Designing a minibinder for a WbqC-like protein

This site on a WbqC-like protein from Bacillales asks a binder to satisfy opposite charges at once. A loop rich in lysine and arginine forms one part of the surface and a glutamate-rich helix another, while tryptophans and exposed backbone groups make up much of the rest. Any polar group the binder covers must trade water for a suitable partner.

The target sequence is: MKCAIMQPTYLPWAGYFSMINSSDTFIFLDDVQFAKRSWQQRNRIISNAKERFLTVPVKKSGKRFQKINEVRCINREWIQSHQEIIKQAYSRHTYYEDVKSILDLTFEQTSEYLQDINIHFIKNTMDYLNITTPLLKSSDIPVEGDKSEYLYRICQYLGSYSYISAPGSIEYIEEEGIFQRSNIIVEVFEFIPNYYNQLGMEGFASHLSIIDVIANLGKQGTIQYINQ

The starting design is a three-helix minibinder of 77 residues: VELSPAGLERRRKREAMDPALKAKLEELLAQEGAIEDDDDLIEELQDFFTTNFPPEDLIHINGYEYMARIIAEVRSR

Backbone model:
Amino acid sequence: MKCAIMQPTYLPWAGYFSMINSSDTFIFLDDVQFAKRSWQQRNRIISNAKERFLTVPVKKSGKRFQKINEVRCINREWIQSHQEIIKQAYSRHTYYEDVKSILDLTFEQTSEYLQDINIHFIKNTMDYLNITTPLLKSSDIPVEGDKSEYLYRICQYLGSYSYISAPGSIEYIEEEGIFQRSNIIVEVFEFIPNYYNQLGMEGFASHLSIIDVIANLGKQGTIQYINQ
Amino acid sequence: VELSPAGLERRRKREAMDPALKAKLEELLAQEGAIEDDDDLIEELQDFFTTNFPPEDLIHINGYEYMARIIAEVRSR
């Protein structure tokens, strides 16, 4: 069994879904420190041939250590704003209605918590892409730990023999040495942001939210893009 | 673990990431009315990171802790 562990993020890029699809179990890391202005709360789209961030406004906690699963959105007013920005950016794209349908379903739920919005979008997009990987939350797993020890203990609890690591973490994992002293193999995840046609663009903007891929390629094209 | 040629290029790019973040942090600390709170510095480093690096370089639990480490290394110099 191979597992991957990542924080739930807002409107993730295609590589996020490719990692989910490459794993036998995917674990949302929802009980670690929230990072303001990170991918947990924002992502990029193209609007009028320019990159634009969409950022979910969150309540100020006053706490030094706030877990991702404790973060509340300020209100629900930003939803209409984000939907209107996405409509203006993508309404002429062939598959805009697919994007709209995923977003309508995502924003239909009424939770005030940021992670619920993020996880709903991820689940709805997985359904759209026929990705059936089982999903867990680290907060529901009865282990404790810090840093890569926490990742290791999650994998050990699940009986995983392989951990799929994003490239940016591999040096961190190697420095701590916990996986190296174990029987769990660390595999480095690779996703190559290959070119795809983007309506109205002369160049290629890589690493955008998955909604850009879906708007331009539709269901089958996005499935192919994810399954490199 | 053996990396493809693209994976080796991403490793080289990622290895340059620490100096870029440290340089940004030094810029923030040198500003008039400099930010002193580590959580505010982490927020600015996250903004810089999400602006300048692809998502594959920003990873799991160490996003916040990674930035905290960058801050600790600069402060301890």
């Amino acid at each position: 069994m191979k597992c991957a562990i990542m924080q739930p993020t807002y409107l993730p890029w295609a590589g996020y879904f490719s990692m989910i699809n490459s794993s036998d179990t995917f674990i949302f890391l929802d009980d670690v420190q929230f990072a303001k202005r990170s991918w947990q709360q924002r992502n990029r789209i193209i609007s009028n041939a320019k990159e634009r961030f969409l950022t979910v406004p969150v309540k100020k906690s006053g706490k030094r250590f706030q877990k991702i699963n404790e973060v509340r959105c300020i209100n629900r007013e930003w939803i209409q704003s984000h939907q209107e920005i996405i409509k203006q950016a993508y309404s002429r794209h062939t598959y805009y209605e697919d994007v709209k349908s995923i977003l309508d379903l995502t924003f239909e739920q009424t939770s005030e918590y940021l992670q619920d919005i993020n996880i709903h979008f991820i689940k709805n997009t997985m359904d759209y892409l026929n990705i059936t990987t089982p999903l867990l939350k680290s907060s529901d797993i009865p282990v404790e730990g810090d840093k890569s020890e926490y990742l290791y203990r999650i994998c050990q609890y699940l009986g995983s023999y392989s951990y799929i690591s994003a490239p940016g973490s591999i040096e961190y994992i190697e420095e701590e040495g916990i996986f190296q002293r174990s029987n769990i193999i660390v595999e480095v995840f690779e996703f190559i942001p290959n070119y795809y046609n983007q309506l109205g663009m002369e160049g290629f903007a890589s690493h955008l939210s998955i909604i850009d891929v879906i708007a331009n390629l539709g269901k089958q094209g996005t499935i192919q893009y994810i399954n490199q | 673990v053996e990396l493809s040629p693209a994976g080796l290029e991403r490793r080289r790019k990622r290895e340059a990431m620490d100096p870029a973040l440290k340089a940004k942090l030094e810029e923030l600390l040198a500003q008039e009315g400099a930010i002193e709170d580590d959580d505010d510095l982490i927020e600015e480093l996250q903004d810089f990171f999400t602006t300048n690096f692809p998502p594959e370089d920003l990873i799991h639990i160490n996003g916040y802790e990674y930035m905290a480490r960058i801050i600790a290394e600069v402060r301890s110099r």

All structures and binding effects described here are computed predictions, and none has been measured. Each candidate is compared with the parent sequence, meaning the best design up to that point.

Bearing the R69N swap, the binder is predicted to bind with about the same strength. Arg69, in its third helix, forms a salt bridge with the target's Glu175, whereas the shorter, neutral asparagine finds no steady partner. That bridge appears dispensable, and the starting design remains the parent sequence.

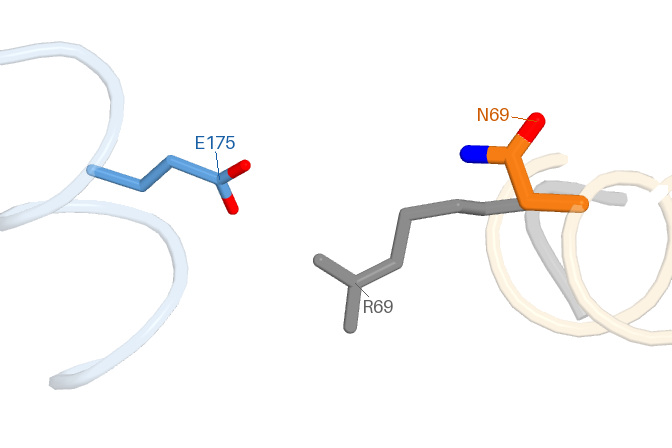
R69N beside the target's Glu175, with the old side chain in gray, the new one in orange and target residues in blue. Throughout, dashed lines are the polar contacts of just the one model drawn; some don't hold up in repeat predictions, and the text doesn't count them.

As a variant of the parent sequence, R10Q/P54H is a stronger predicted binder. In the first helix, Arg10 pairs with the target's Glu190, while Gln10 lies against target Pro167, Gly168 and Glu171. The binder's Ser4 gains hydrogen bonding to target Glu174, and its Arg11 meets target Glu171. At loop position 54, histidine touches target His207 as proline does. Removing the arginine may free the first helix to settle against the acidic helix, but neither swap can be credited alone. Both are carried forward.

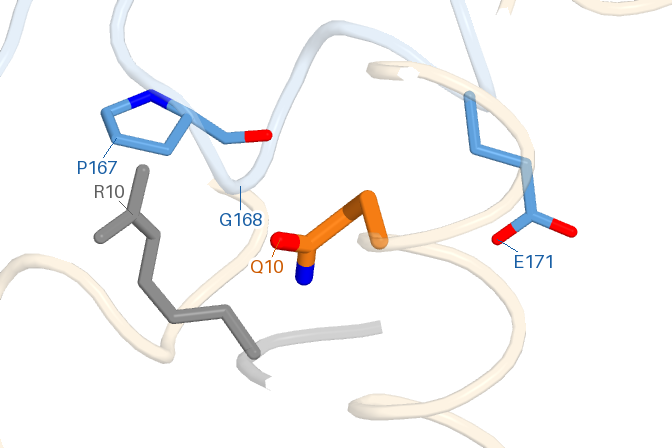
R10Q with target Pro167, Gly168 and Glu171, the old binder overlaid on the new pose.

The next change is G7K/Q10E, and the modelled hold on the target is far looser. Lys7 only grazes target Glu190, and Glu10 leaves the patch around target Gly168 for Pro193. The newly acquired contacts of binder Ser4 and Arg11 disappear. A long side chain may not fit where glycine skims the acidic helix, or target Glu171 may repel the new carboxylate.

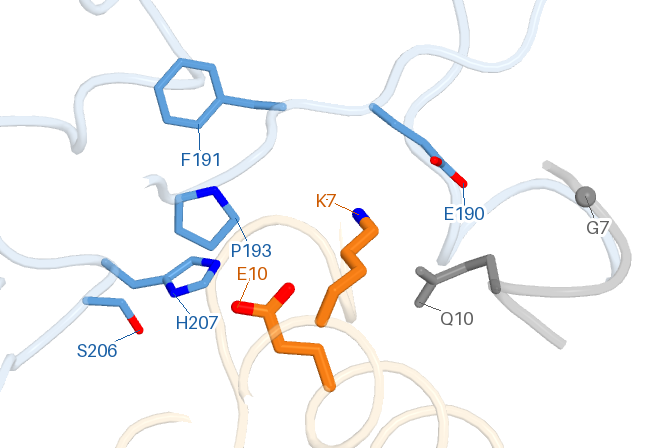
G7K/Q10E near target Glu190, Phe191 and Pro193, the old binder overlaid on the new pose.

With Y64R, the binder is expected to bind about as strongly as before. Either side chain rests on the target's Gln33, suggesting that this third-helix contact does not require a ring. Some second-helix contacts rearrange without net benefit, and the swap is not kept.

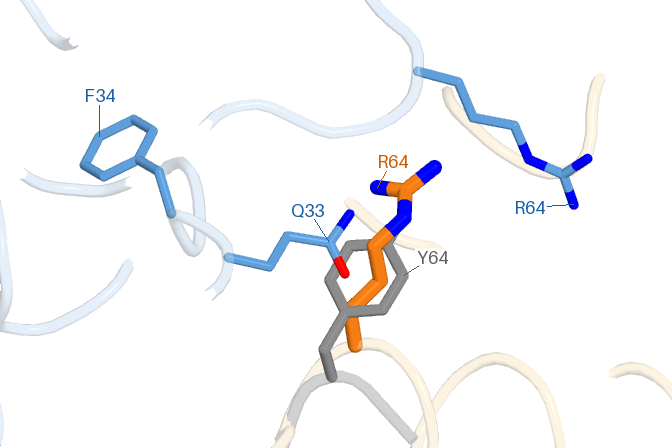
The binder's Y64R swap with the target's Gln33, Phe34 and Arg64.

The I59P candidate is a stronger binder than the parent sequence in the prediction. Ile59, in the loop after the second helix, sits against target Gly168, while proline only brushes Gly168, Ser169 and Tyr172. Salt bridges to target Arg64 and Lys147 are also lost, so the contacts do not explain the gain. Proline restricts the backbone and may hold the loop in a useful shape. It joins the parent sequence.

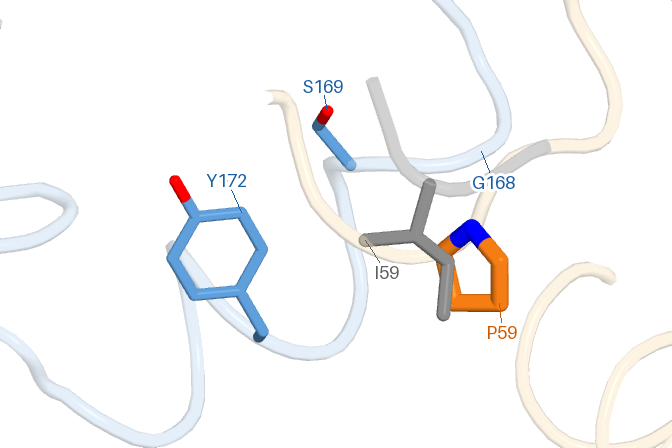
I59P with target Gly168, Ser169 and Tyr172.

Under H54P/P59D, the computed hold becomes much looser. Pro54 still touches target His207, and Asp59 adds a hydrogen bond to target Ser169. However, the pose shifts, and binder Arg11 loses its salt bridge to target Glu171. Losing the histidine, freeing the backbone at 59 or partly burying a carboxylate could each contribute.

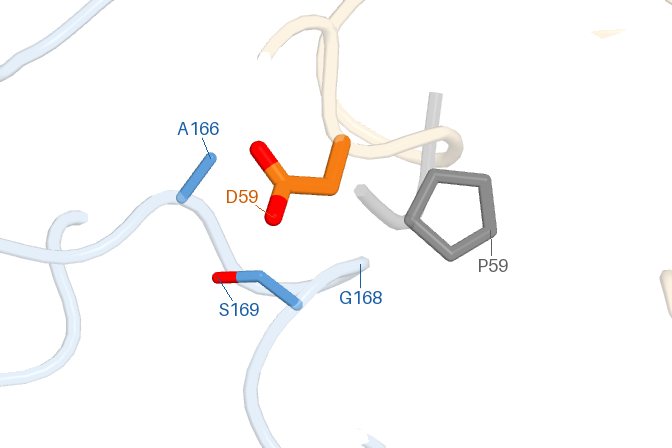
P59D with target Ala166, Gly168 and Ser169, the old binder overlaid on the new pose.

Carrying E43D, the binder has essentially unchanged predicted strength. The shorter acid in the second helix still lies against target Lys36 and Arg37, but neither it nor binder Asp47 now forms a salt bridge with Arg37. Exact charge pairing seems to matter little here, perhaps because water competes for these groups. Glu43 stays.

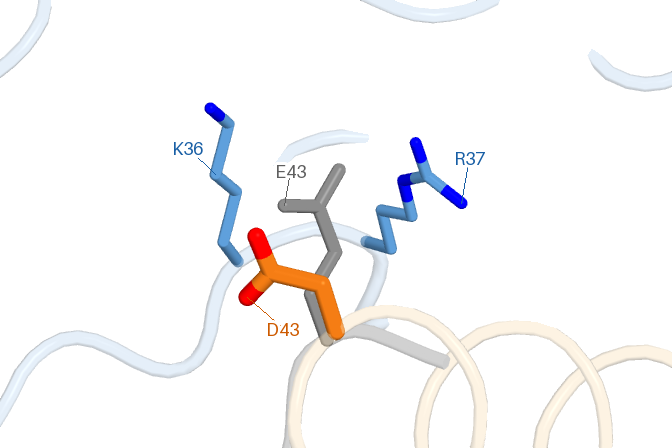
E43D with target Lys36 and Arg37.

As a variant of the parent sequence, T50W is predicted to be a far weaker binder. Thr50, in the second helix, nestles among the target's Ser38, Trp39 and Phe53, hydrogen bonding to target Arg42 and, through its backbone, to Arg44. With tryptophan, the binder cannot be placed on the target with confidence. The likely cause is that a bulky indole cannot fit a space suited to a small polar side chain.

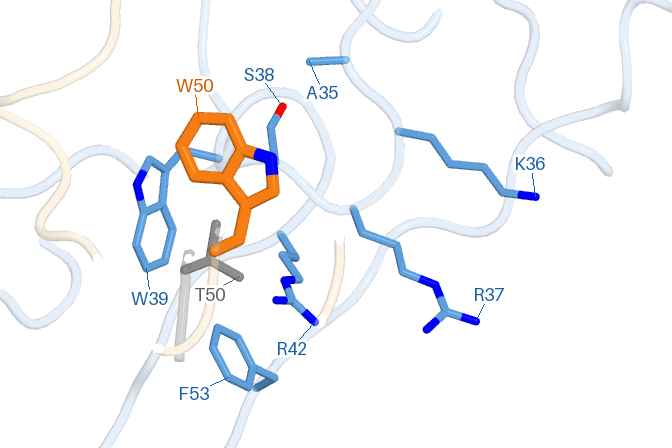
T50W among target residues including Ser38, Trp39, Arg42 and Phe53.

The swap P59H leaves the modelled grip far looser. Where proline makes only glancing contact, histidine hydrogen bonds to the backbone of target Gly168 and leans on Tyr172. The binder shifts, gaining loop contacts with target Met6 and Gln7 while its Arg11 and Arg14 lose contacts with target Glu171. Local gains in the loop seem to come at the first helix's expense.

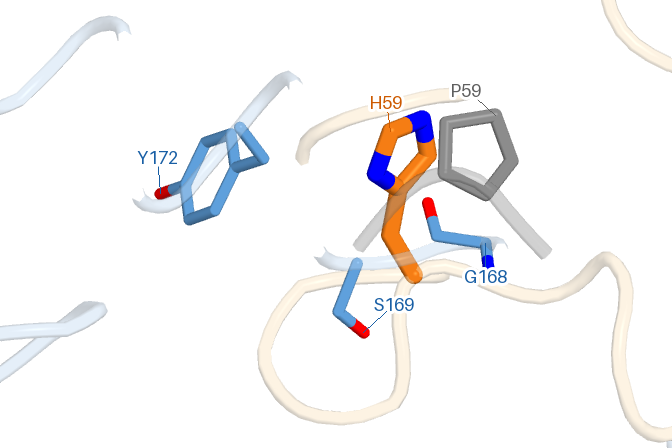
P59H with target Gly168, Ser169 and Tyr172.

Bearing R14Y, the binder is predicted to bind much less strongly. Tyrosine covers target Gly168 and Glu171 but cannot replace arginine's salt bridge to that glutamate. Binder Arg11 also loses its packing there, and binder Glu56 no longer rests on target Pro167 and His207. A positive charge at 14 probably helps position the first helix.

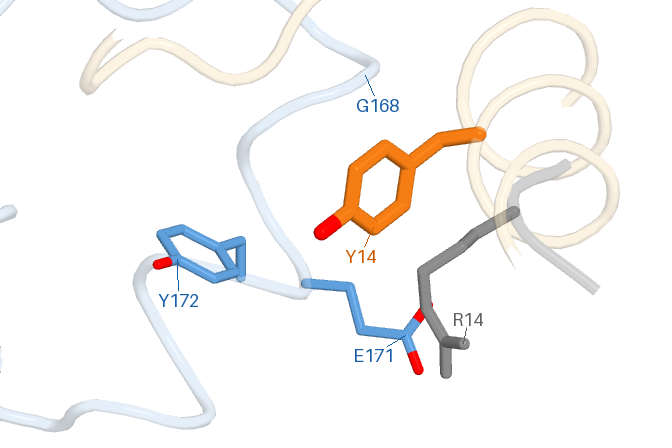
R14Y with target Gly168, Glu171 and Tyr172.

The N62Y candidate is computed to be about as effective a binder as the parent sequence. Loop residue Asn62 touches target Val32, whereas tyrosine spreads across target Lys147, Ser169, Tyr172 and Ile173, hydrogen bonding to Glu176 and the Ser148 backbone. Meanwhile, binder His60 loses its contact with target Tyr172, and binder Ile61 its backbone bond to target Gln7. These losses may offset the larger footprint, and Asn62 is retained.

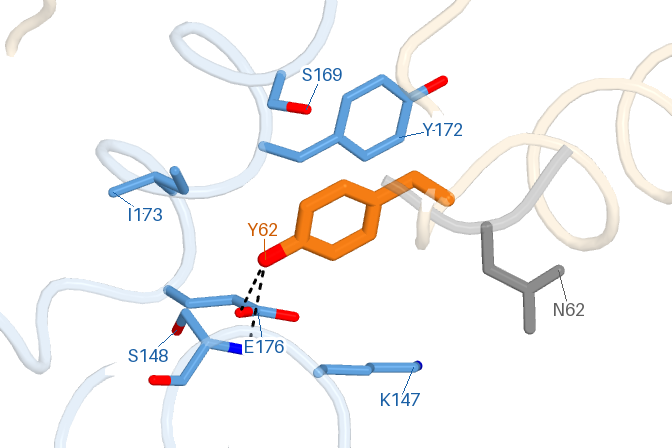
N62Y with target Lys147, Ser148, Tyr172 and Glu176, the old binder overlaid on the new pose.

With the change H54L, the predicted hold is far looser. Leucine still meets target His207, but binder Glu56 loses its packing on that residue, and contacts rearrange further along the loop. Histidine's flat, polar ring may support a loop geometry that a branched hydrocarbon cannot. This suggests that His54 contributes to the earlier R10Q/P54H gain, without proving it.

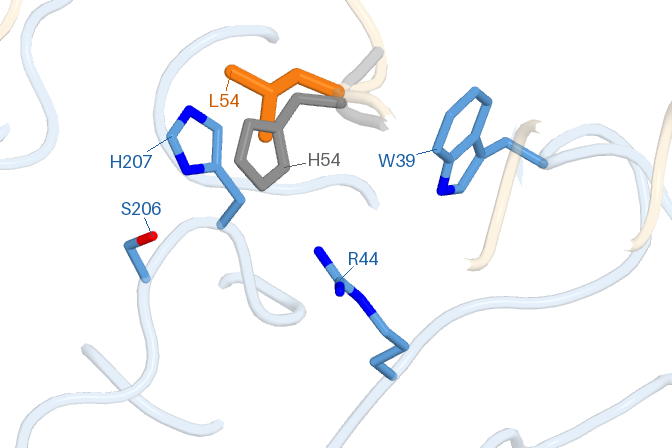
H54L with target Trp39, Arg44, Ser206 and His207.

Carrying L3N/R14E, the binder is expected to bind far less strongly. Leu3 only skims the acidic helix and Arg14 pairs with target Glu171, while neither replacement keeps a steady contact. Binder Arg11 loses its bridge to that glutamate too. Charge repulsion is a plausible cause, consistent with R14Y, although the swap at position 3 may share responsibility.

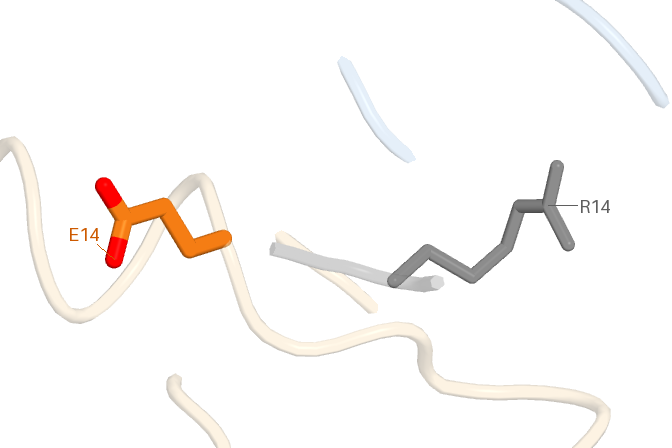
R14E with the old binder overlaid on the new pose and no target residue near enough to draw.

As a variant of the parent sequence, E56Q is a stronger predicted binder. This loop residue keeps its contact with target Pro167 and its backbone hydrogen bond to Gly168. Its side chain leaves target His207 to lie against Trp13 and hydrogen bond to the Phe191 backbone. Unlike a carboxylate, an amide can donate to a backbone carbonyl, and it costs less to bury, which may explain the improvement. Gln56 is carried forward.

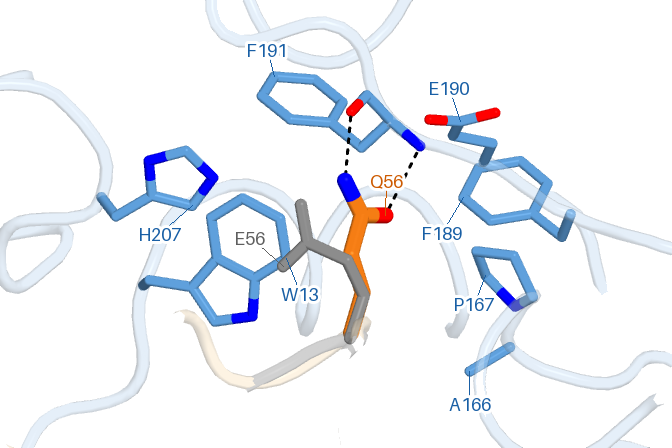
E56Q with target Trp13, Pro167, Phe191 and His207.

After the swap D47Q, the computed hold is neither appreciably tighter nor looser. Asp47 forms salt bridges with target Arg37 and Arg42. Glutamine hydrogen bonds to Arg37 instead, and binder Glu43 picks up a bridge to that arginine. The neighboring acid may compensate, and the parent sequence keeps Asp47.

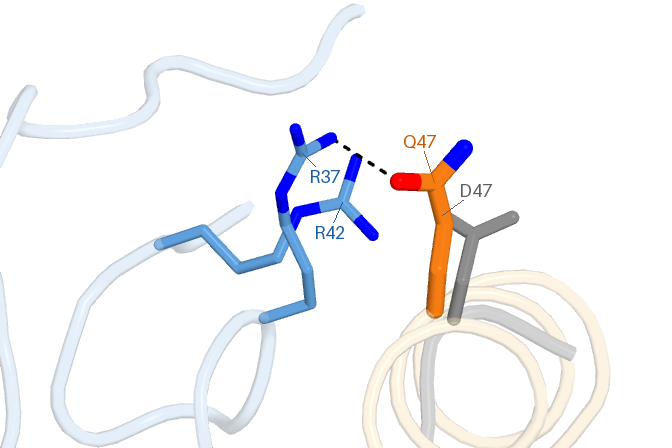
D47Q with target Arg37 and Arg42.

Bearing P59Y, the binder binds much less strongly in the prediction. Tyrosine reaches target Met6 and Ala166, in place of proline's light touch on Gly168 and Tyr172, and binder Leu3 comes off target Glu171. Again, fuller contact at 59 fails to help, which supports the idea that proline's value lies in backbone shape.

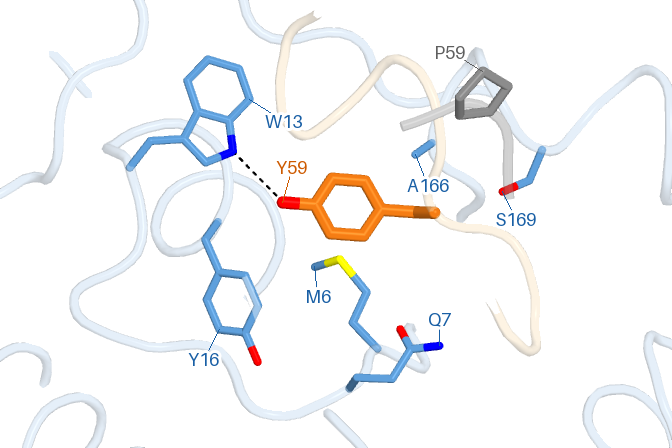
P59Y with target Met6, Gln7, Trp13 and Ala166, the old binder overlaid on the new pose.

The A6Y/D39A candidate is a weaker predicted binder than the parent sequence. Ala6 scarcely reaches target Ile170 and Val188, while Tyr6 settles on Ile192 and Pro193. Ala39 gives up a faint contact with target Arg64. Binder Ser4 loses its hydrogen bonding to target Glu174, so the ring may draw the binder's N-terminus toward a less favorable position, though the two swaps cannot be separated.

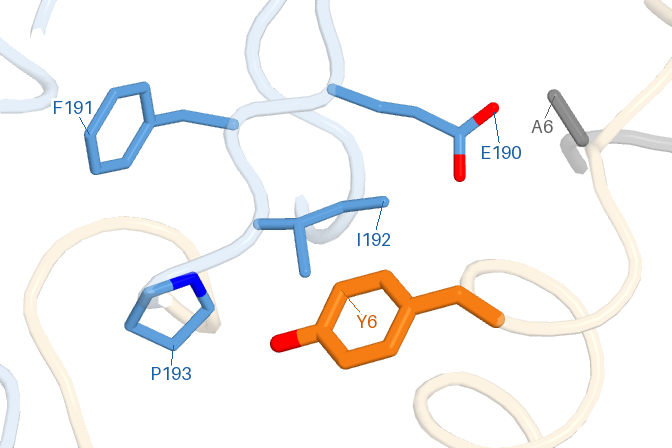
A6Y with target Glu190, Phe191, Ile192 and Pro193, the old binder overlaid on the new pose.

The change F53M makes the modelled hold far looser. Both side chains at this binder loop position only graze target Trp39 and Arg44, so direct contacts do not account for the loss. Farther away, binder Leu3 and Ser4 lose contacts with target Glu171 and Glu174, respectively. The phenyl ring may brace the binder's own fold.

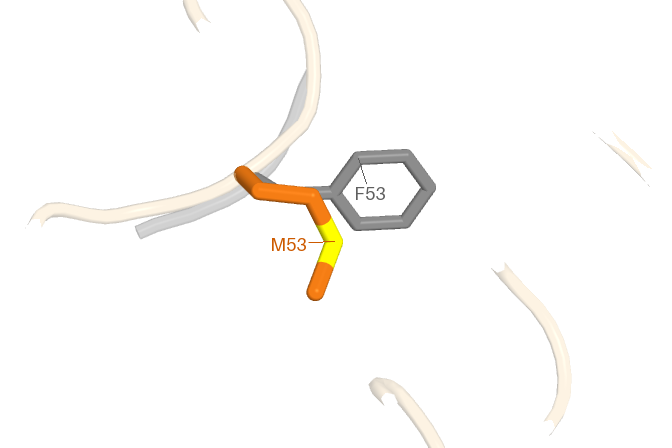
F53M in the binder, with no target residue near enough to draw.

The best design overall carries R10Q/P54H/E56Q/I59P. It is predicted to bind far more strongly than the starting design, and its interface is modelled with confidence.

Its sequence is: VELSPAGLEQRRKREAMDPALKAKLEELLAQEGAIEDDDDLIEELQDFFTTNFHPQDLPHINGYEYMARIIAEVRSR

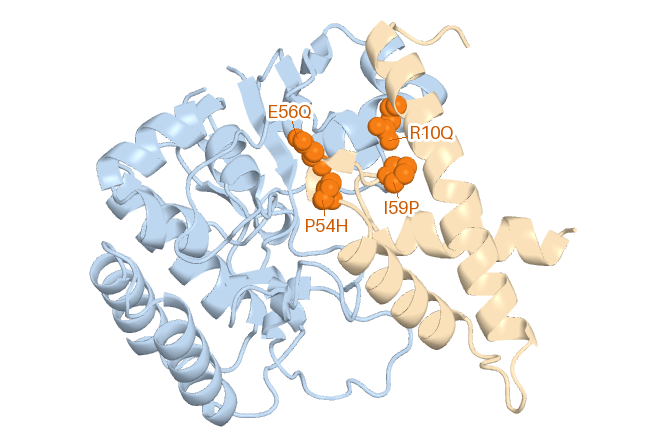
The final complex, with the target in pale blue, the binder in pale orange and side chains that differ from the start as orange spheres.

The predictions favor a binder that meets the target's acidic helix with positive and neutral polar groups: Arg11 and Arg14 toward target Glu171, Gln10 beside target Gly168, and Ser4 at target Glu174. Candidates that put an acid at 10 or 14, or a ring at 14, fare poorly. Beside target Trp39 and Arg42, they favor the small, polar Thr50 over a bulky aromatic. The binder's acids at 43 and 47 face the basic loop but each tolerates a modest swap, and positions 64 and 69 also appear permissive.

In the binder's central loop, the predictions favor Phe53, His54 against target His207, Pro55 against the target's tryptophans, a neutral amide at 56 that can reach target backbone, and proline at 59. They argue against replacing the rings at 53 and 54 with aliphatic chains, and against adding contacts at 59 that disturb the fit of the rest of the binder.